The surface this nanobody covers is a patch of helices and an adjoining loop on a UBX domain-containing protein from Haemonchus placei. It offers hydrophobic side chains, charged groups and exposed backbone. Every structure and ranking here comes from computation, and no affinity has been measured.

Target sequence: MCISRRGGLIFFICFFKEARKAKASGLPPPEASAPTQASSSPAPKTEYKEAMIQVRLPSGQAVRQSFGASEPLSAVRLWLEINHSDGTPFSLLMPFPRKLMTDEDYDKPLKELGLVPSANFVMTR

Starting nanobody: QVQLQESGGGLVQAGGSLRLTCALSERNDNIIRLGWFRQPPGKEREFVASLNVINGREHYTDSVKGRFTISRDNAENTLYLQMNSLKTEDTAVYYCAARVPVYRGAFYLHYYWGQGTQVTVSS

Here is the predicted structure of the unmutated complex.
Amino acid sequence: MCISRRGGLIFFICFFKEARKAKASGLPPPEASAPTQASSSPAPKTEYKEAMIQVRLPSGQAVRQSFGASEPLSAVRLWLEINHSDGTPFSLLMPFPRKLMTDEDYDKPLKELGLVPSANFVMTR
Amino acid sequence: QVQLQESGGGLVQAGGSLRLTCALSERNDNIIRLGWFRQPPGKEREFVASLNVINGREHYTDSVKGRFTISRDNAENTLYLQMNSLKTEDTAVYYCAARVPVYRGAFYLHYYWGQGTQVTVSS
Repeated sequence: MCISRRGGLIFFICFFKEARKAKASGLPPPEASAPTQASSSPAPKTEYKEAMIQVRLPSGQAVRQSFGASEPLSAVRLWLEINHSDGTPFSLLMPFPRKLMTDEDYDKPLKELGLVPSANFVMTR
Repeated sequence: QVQLQESGGGLVQAGGSLRLTCALSERNDNIIRLGWFRQPPGKEREFVASLNVINGREHYTDSVKGRFTISRDNAENTLYLQMNSLKTEDTAVYYCAARVPVYRGAFYLHYYWGQGTQVTVSS
């Protein structure tokens, strides 16, 4: 565990230096998933512990990283900023249902945002 | 807080060179990326180059690739932009920038900016 007086400093460094896979616990997804169904298959009543996040870069390349379900969206944002950005400003777009992620979303767990067990984003400029 | 001060701008003939310098405050632990942006006359500020502090990767906008080089002196806490083969379209105010994640009850990714240094390239 990494803790500092300024919280975010050491917390950020720990996330990056330890990151091989991100992990967390979280909340259920939103209802926005549309056509698929469902399904369901409710056969196992297991909660997913991880989210596989895929992001399509402006180059057209798609990149993937696993995160814990309770990790905030800011962890995904930092992963992109560090590993897949040239420093130009960008936003994250969930293409279906269409949603441009806002500052309020970044503090929410992936599970609460409906991004577990997997989600796709587009990095937009 | 990160404070940045640019220097090294000036007037230079096309084909010439300049080296911009950015002195940073000592708060390097939070910075994930250092960069240079520029604002040409009558235009919006645009990206020029960046240096990823975590993995060392360099990025350049297409119009400066092969001509500009970003570098850092960790001991002097200084960022540089070596600009070679300058063109009149490189005329701009150049800004040093530091990308910093900030956590104050909510998460933000913030750029801290210097005041800028003028580069003018005459034909």

Residues are numbered sequentially along each chain, without an antibody numbering scheme. Substitutions are always in the binder, and each candidate is made from and compared with the baseline, the best design so far.

How does the starting design respond to Ile32→Met in CDR1 together with Leu109→Asn in CDR3?

Result: The candidate ranks lower. Ile32 only grazes target Glu81 and Ile82, while Leu109 rests against target Arg77 and Glu81. A polar asparagine may cover the hydrocarbon parts of those side chains poorly, but the candidate has no reliable pose, and neither substitution can be blamed alone.

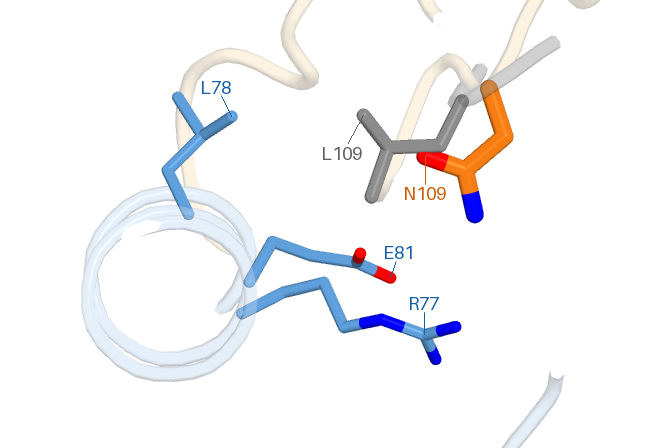
Leu109→Asn overlaid on the earlier pose near target Arg77, Leu78 and Glu81, with the old side chain gray, the new one orange and target residues blue. Only one of the repeated predictions is pictured each time, with dashes for its possible hydrogen bonds; the text follows the consensus of the predictions, so the two can differ.

What does Pro101→Val in CDR3 do?

Result: It is predicted to bind better. Proline touches target Leu78, whereas valine reaches both Leu78 and Leu9, so its branched side chain seems to suit this hydrophobic patch. Nearby, binder Ala106 meets target Pro72, and binder Phe107 gains target Phe16 while switching its backbone hydrogen bond from target Asp107 to Ser74. Val101 joins the baseline.

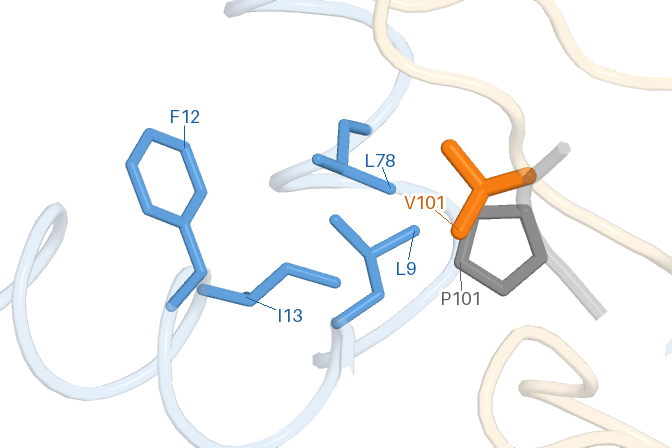
Pro101→Val beside target Leu9, Phe12, Ile13 and Leu78.

What follows from pairing Asn52→Gln in CDR2 with Tyr108→Phe in CDR3?

Result: A large predicted loss. In the baseline, Asn52 hydrogen-bonds to the backbone of target Ile82, and Tyr108 both touches and hydrogen-bonds to target Asp107. Glutamine lengthens one side chain and phenylalanine removes the other's hydroxyl. Either could break a bond, but no trustworthy pose emerges to show which.

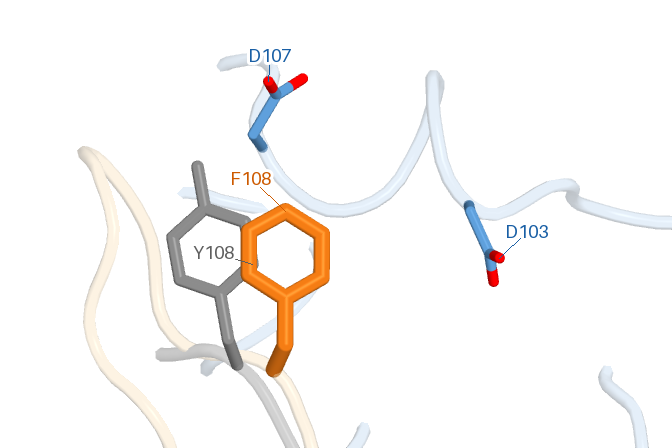
Tyr108→Phe near target Asp103 and Asp107.

How does a candidate with Asp29→Glu in CDR1 and Phe107→Tyr in CDR3 compare?

Result: It ranks far higher. Position 29 merely brushes the target in either form. Tyr107 keeps the ring's contacts with target Phe12, Phe16, Ala75 and Leu78 and the backbone bond to Ser74, and now also lies against Ser74. Framework Phe37 loses target Pro89. These modest changes do not fully explain so large a gain, and both substitutions carry forward.

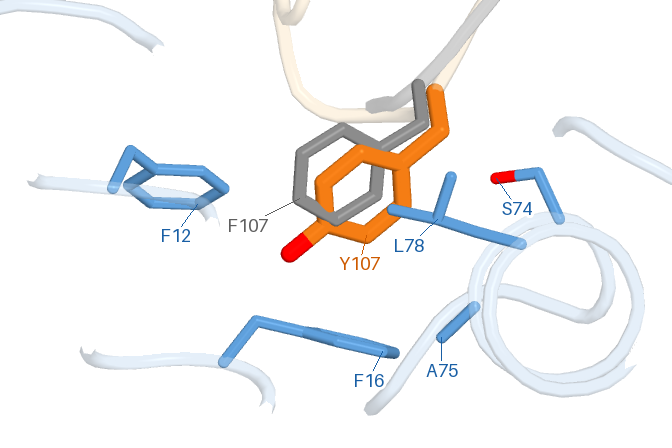
Phe107→Tyr among target Phe12, Phe16, Ser74, Ala75 and Leu78.

What is the effect of Ala106→Val in CDR3?

Result: The prediction is for worse binding. Valine retains alanine's contact with target Pro72 and adds target Asp107. Extra hydrophobic bulk beside a carboxylate may be unwelcome, and an added contact need not be a useful one.

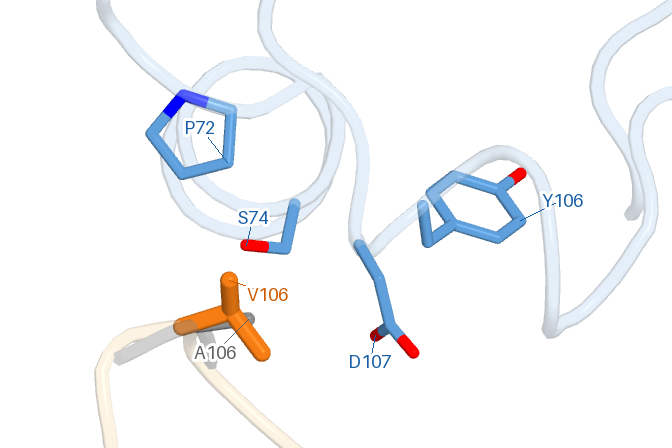
Ala106→Val near target Pro72, Ser74, Tyr106 and Asp107, with the old binder overlaid on the new pose.

Where does Arg99→Ile in CDR3 rank?

Result: Far below the baseline. Arginine forms a salt bridge with target Glu81, despite lying near the like charge of target Arg77. Isoleucine touches only target Gly87, and binder Tyr111 loses its hydrogen bond to that glycine's backbone. Binder Arg33 picks up a salt bridge to Glu81, apparently without compensating. The original charge pair seems worth more than the nearby repulsion costs.

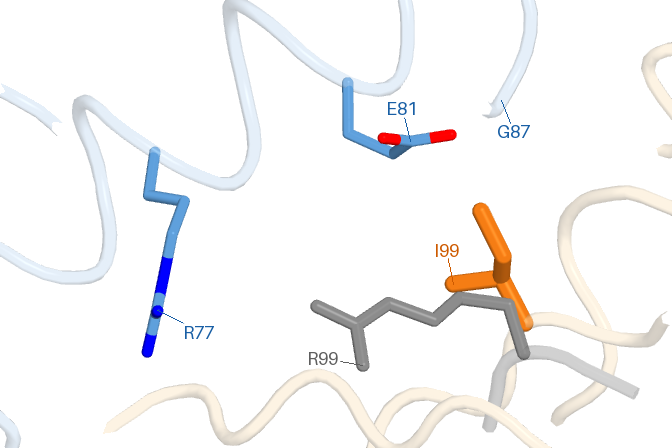
Arg99→Ile near target Arg77, Glu81 and Gly87.

How does Tyr103→Gly in CDR3 fare?

Result: Predicted binding is much worse. Tyrosine leans on target Phe12, while glycine makes no lasting contact. Binder Val101 also loses target Leu78, and Tyr107 loses target Phe16. New contacts from binder Asn55 and Ala106 do not rescue the candidate. The spread of losses suggests that a flexible glycine unsettles the whole loop.

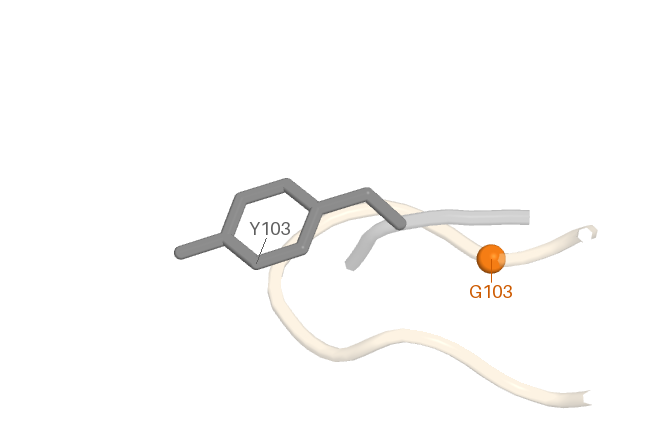
Tyr103→Gly, with the old binder overlaid on the new pose and no target residue close enough to draw.

What happens when CDR3 takes both Arg99→Tyr and Tyr107→His?

Result: The pair brings a large predicted loss. Tyr99 touches and hydrogen-bonds to target Glu81 but cannot form a salt bridge. The smaller, more polar His107 keeps target Phe12 and the backbone bond to Ser74, yet no longer lies against Phe16, Ser74, Ala75 or Leu78. Either change could account for the drop.

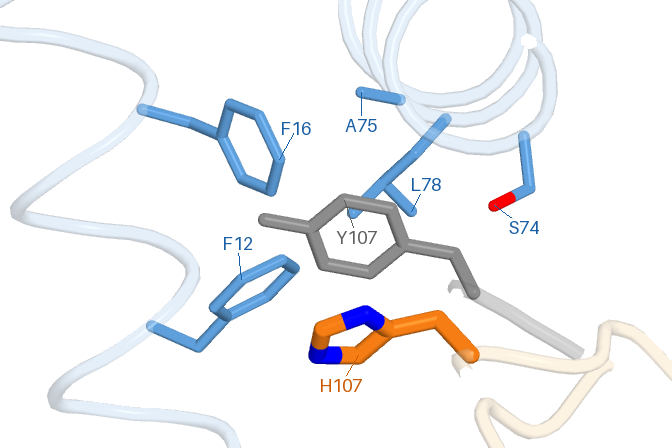
Tyr107→His with target Phe12, Phe16, Ser74, Ala75 and Leu78.

What comes of Asn55→Trp in CDR2?

Result: This candidate ranks higher. Asparagine hardly reaches target Ile82. Tryptophan spreads across target Phe16, Lys17, Arg20 and Ile82, and hydrogen-bonds to Asn83 and the Ile82 backbone. That broad coverage probably outweighs two lost contacts, binder Tyr103 with target Phe12 and binder Tyr107 with target Phe16. Trp55 enters the baseline.

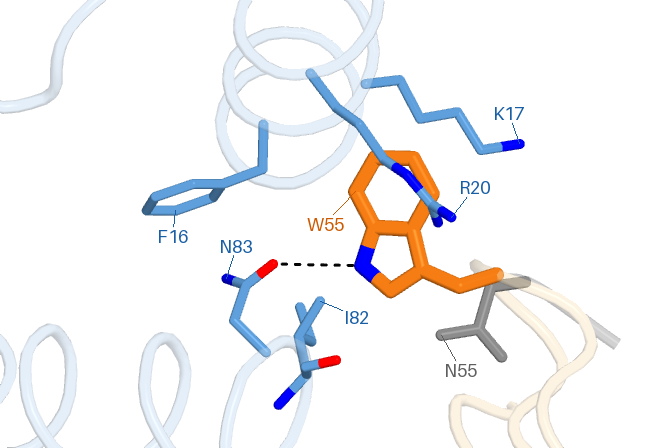
Asn55→Trp beside target Phe16, Lys17, Arg20, Ile82 and Asn83.

How does Glu29→Asp, restoring the original CDR1 residue, compare?

Result: The ranking is essentially unchanged. Both acids only skim the target, glutamate at Ile10 and aspartate at Leu9. This indifference suggests that Tyr107 supplied the earlier gain when the two positions changed together. The baseline keeps Glu29.

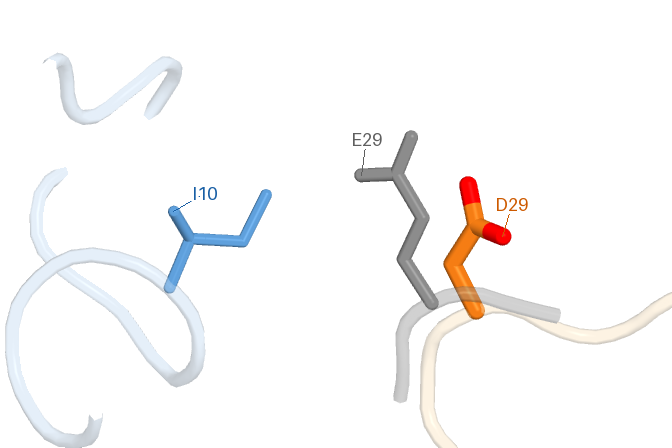
Glu29→Asp near target Ile10.

What is the outcome of Ile54→Val in CDR2 with Ala106→Gly in CDR3?

Result: Together they are predicted to bind worse. Valine keeps target Ile13 and Ile82 but loses Lys17, and glycine turns alanine's contact with target Pro72 into a faint brush with Pro72 and Ser74. Each substitution trims away a carbon and some packing, and their shares cannot be separated.

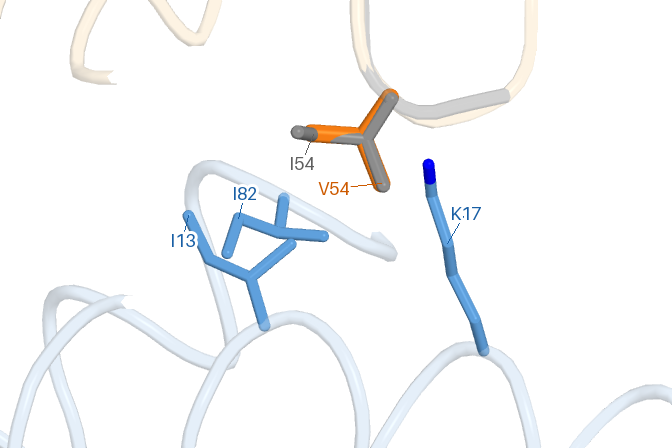
Ile54→Val near target Ile13, Lys17 and Ile82.

What does Asn52→Lys in CDR2 do on its own?

Result: It ranks much lower. Asparagine hydrogen-bonds to the backbone of target Ile82, while the lysine candidate cannot be placed with confidence. Taken with the earlier glutamine pairing, this suggests that the site needs a short polar side chain at just the right distance.

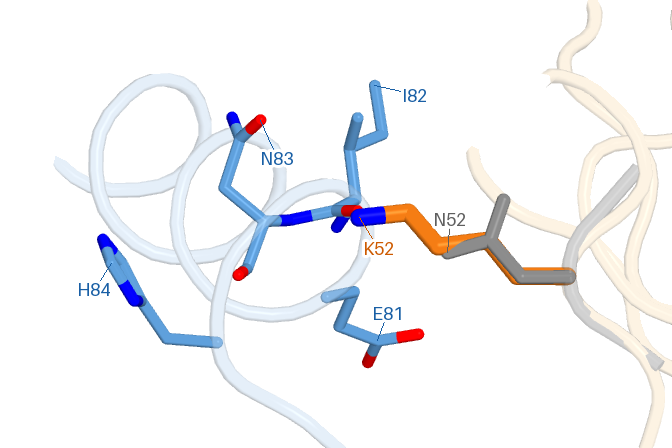
Asn52→Lys overlaid on the earlier pose near target Glu81, Ile82, Asn83 and His84.

How do Arg99→Leu and Tyr107→Asp perform together in CDR3?

Result: The predicted loss is large. Leucine touches target Glu81 without pairing with its charge. Aspartate keeps the backbone bond to target Ser74 but trades the ring's contacts with Gly8, Phe12, Ser74, Ala75 and Leu78 for Leu9 alone, and the binder shifts on the target. A lost salt bridge and a charge on a hydrophobic patch are both plausible causes.

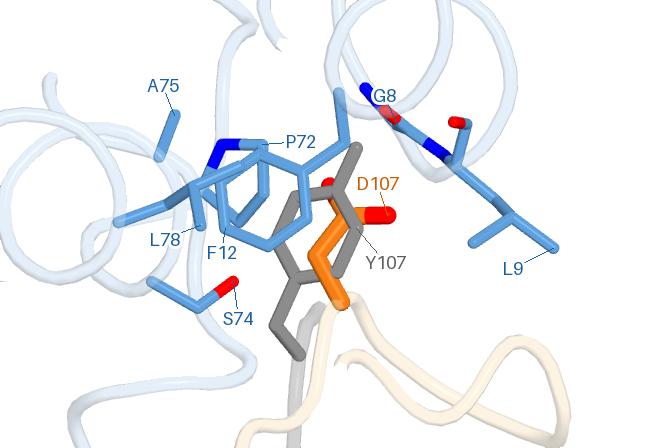
Tyr107→Asp among target Gly8, Leu9, Phe12, Pro72, Ser74, Ala75 and Leu78.

What about Asn30→Ser and Arg33→Thr, both in CDR1?

Result: The candidate falls far in the ranking. In the baseline, Asn30 touches target Leu9, while Arg33 hydrogen-bonds to the backbones of target Glu81 and Ser85 and lies along Asp86 and Gly87. Threonine is probably too short for that role, though the pose is too uncertain to tell and the serine may contribute.

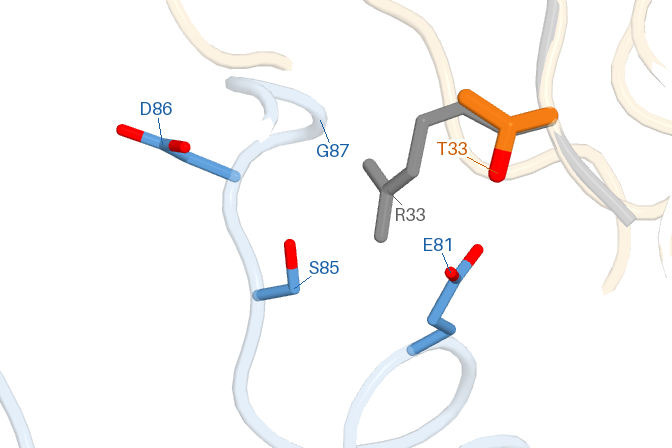
Arg33→Thr overlaid on the earlier pose near target Glu81, Ser85, Asp86 and Gly87.

How does Trp55→Asn in CDR2 combine with Leu109→Phe in CDR3?

Result: The combination yields a predicted gain. Asn55 gives up tryptophan's broad contacts and again just grazes target Ile82. Phe109 keeps target Arg77 and Glu81 and adds Leu78, while binder Tyr103 regains target Phe12. This candidate differs only by Phe109 from the baseline that preceded Trp55, so the larger ring earns the credit, probably by covering more of the helix. Both substitutions are kept.

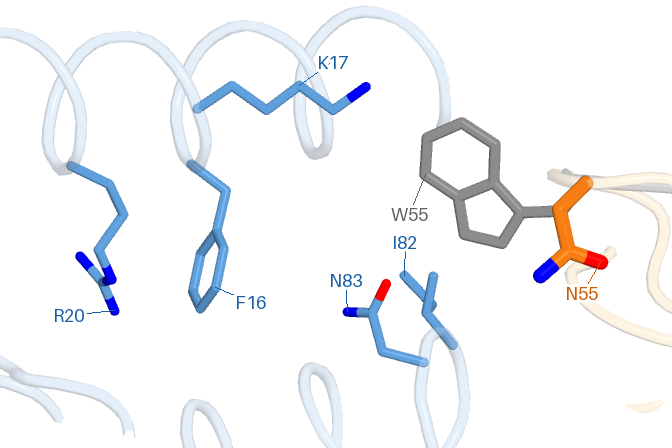
Trp55→Asn beside target Phe16, Lys17, Arg20, Ile82 and Asn83.

That candidate is the best overall. It carries Asp29→Glu, Pro101→Val, Phe107→Tyr and Leu109→Phe, has a confidently modelled interface and ranks far above the start.

Final nanobody: QVQLQESGGGLVQAGGSLRLTCALSERNENIIRLGWFRQPPGKEREFVASLNVINGREHYTDSVKGRFTISRDNAENTLYLQMNSLKTEDTAVYYCAARVVVYRGAYYFHYYWGQGTQVTVSS

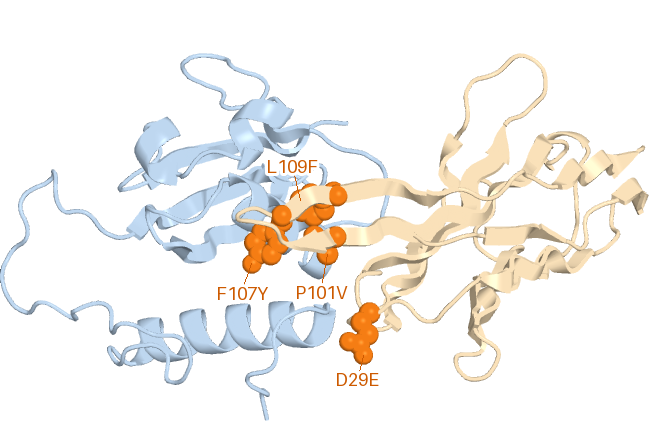
The final complex, with the target pale blue, the binder pale orange and side chains that differ from the start as orange spheres.

For this target, the predictions favor hydrophobic and aromatic CDR3 side chains around target Leu9, Phe12 and Leu78: valine at binder position 101, tyrosine at 103 and 107, and phenylalanine at 109. They also favor keeping the binder's polar anchors, with Arg99 paired to target Glu81 and Asn52 bonded to the Ile82 backbone. Binder Arg33, reaching the target backbone, and Tyr108, bonded to target Asp107, look worth preserving, although each is changed only in a pair. Alanine suits binder position 106, tryptophan at 55 is helpful but dispensable, and either acid serves at 29. The changes to avoid are removing the charge at 99, lengthening 52, putting glycine at 103, adding bulk at 106 and, less certainly, placing smaller polar residues at 107 or 109.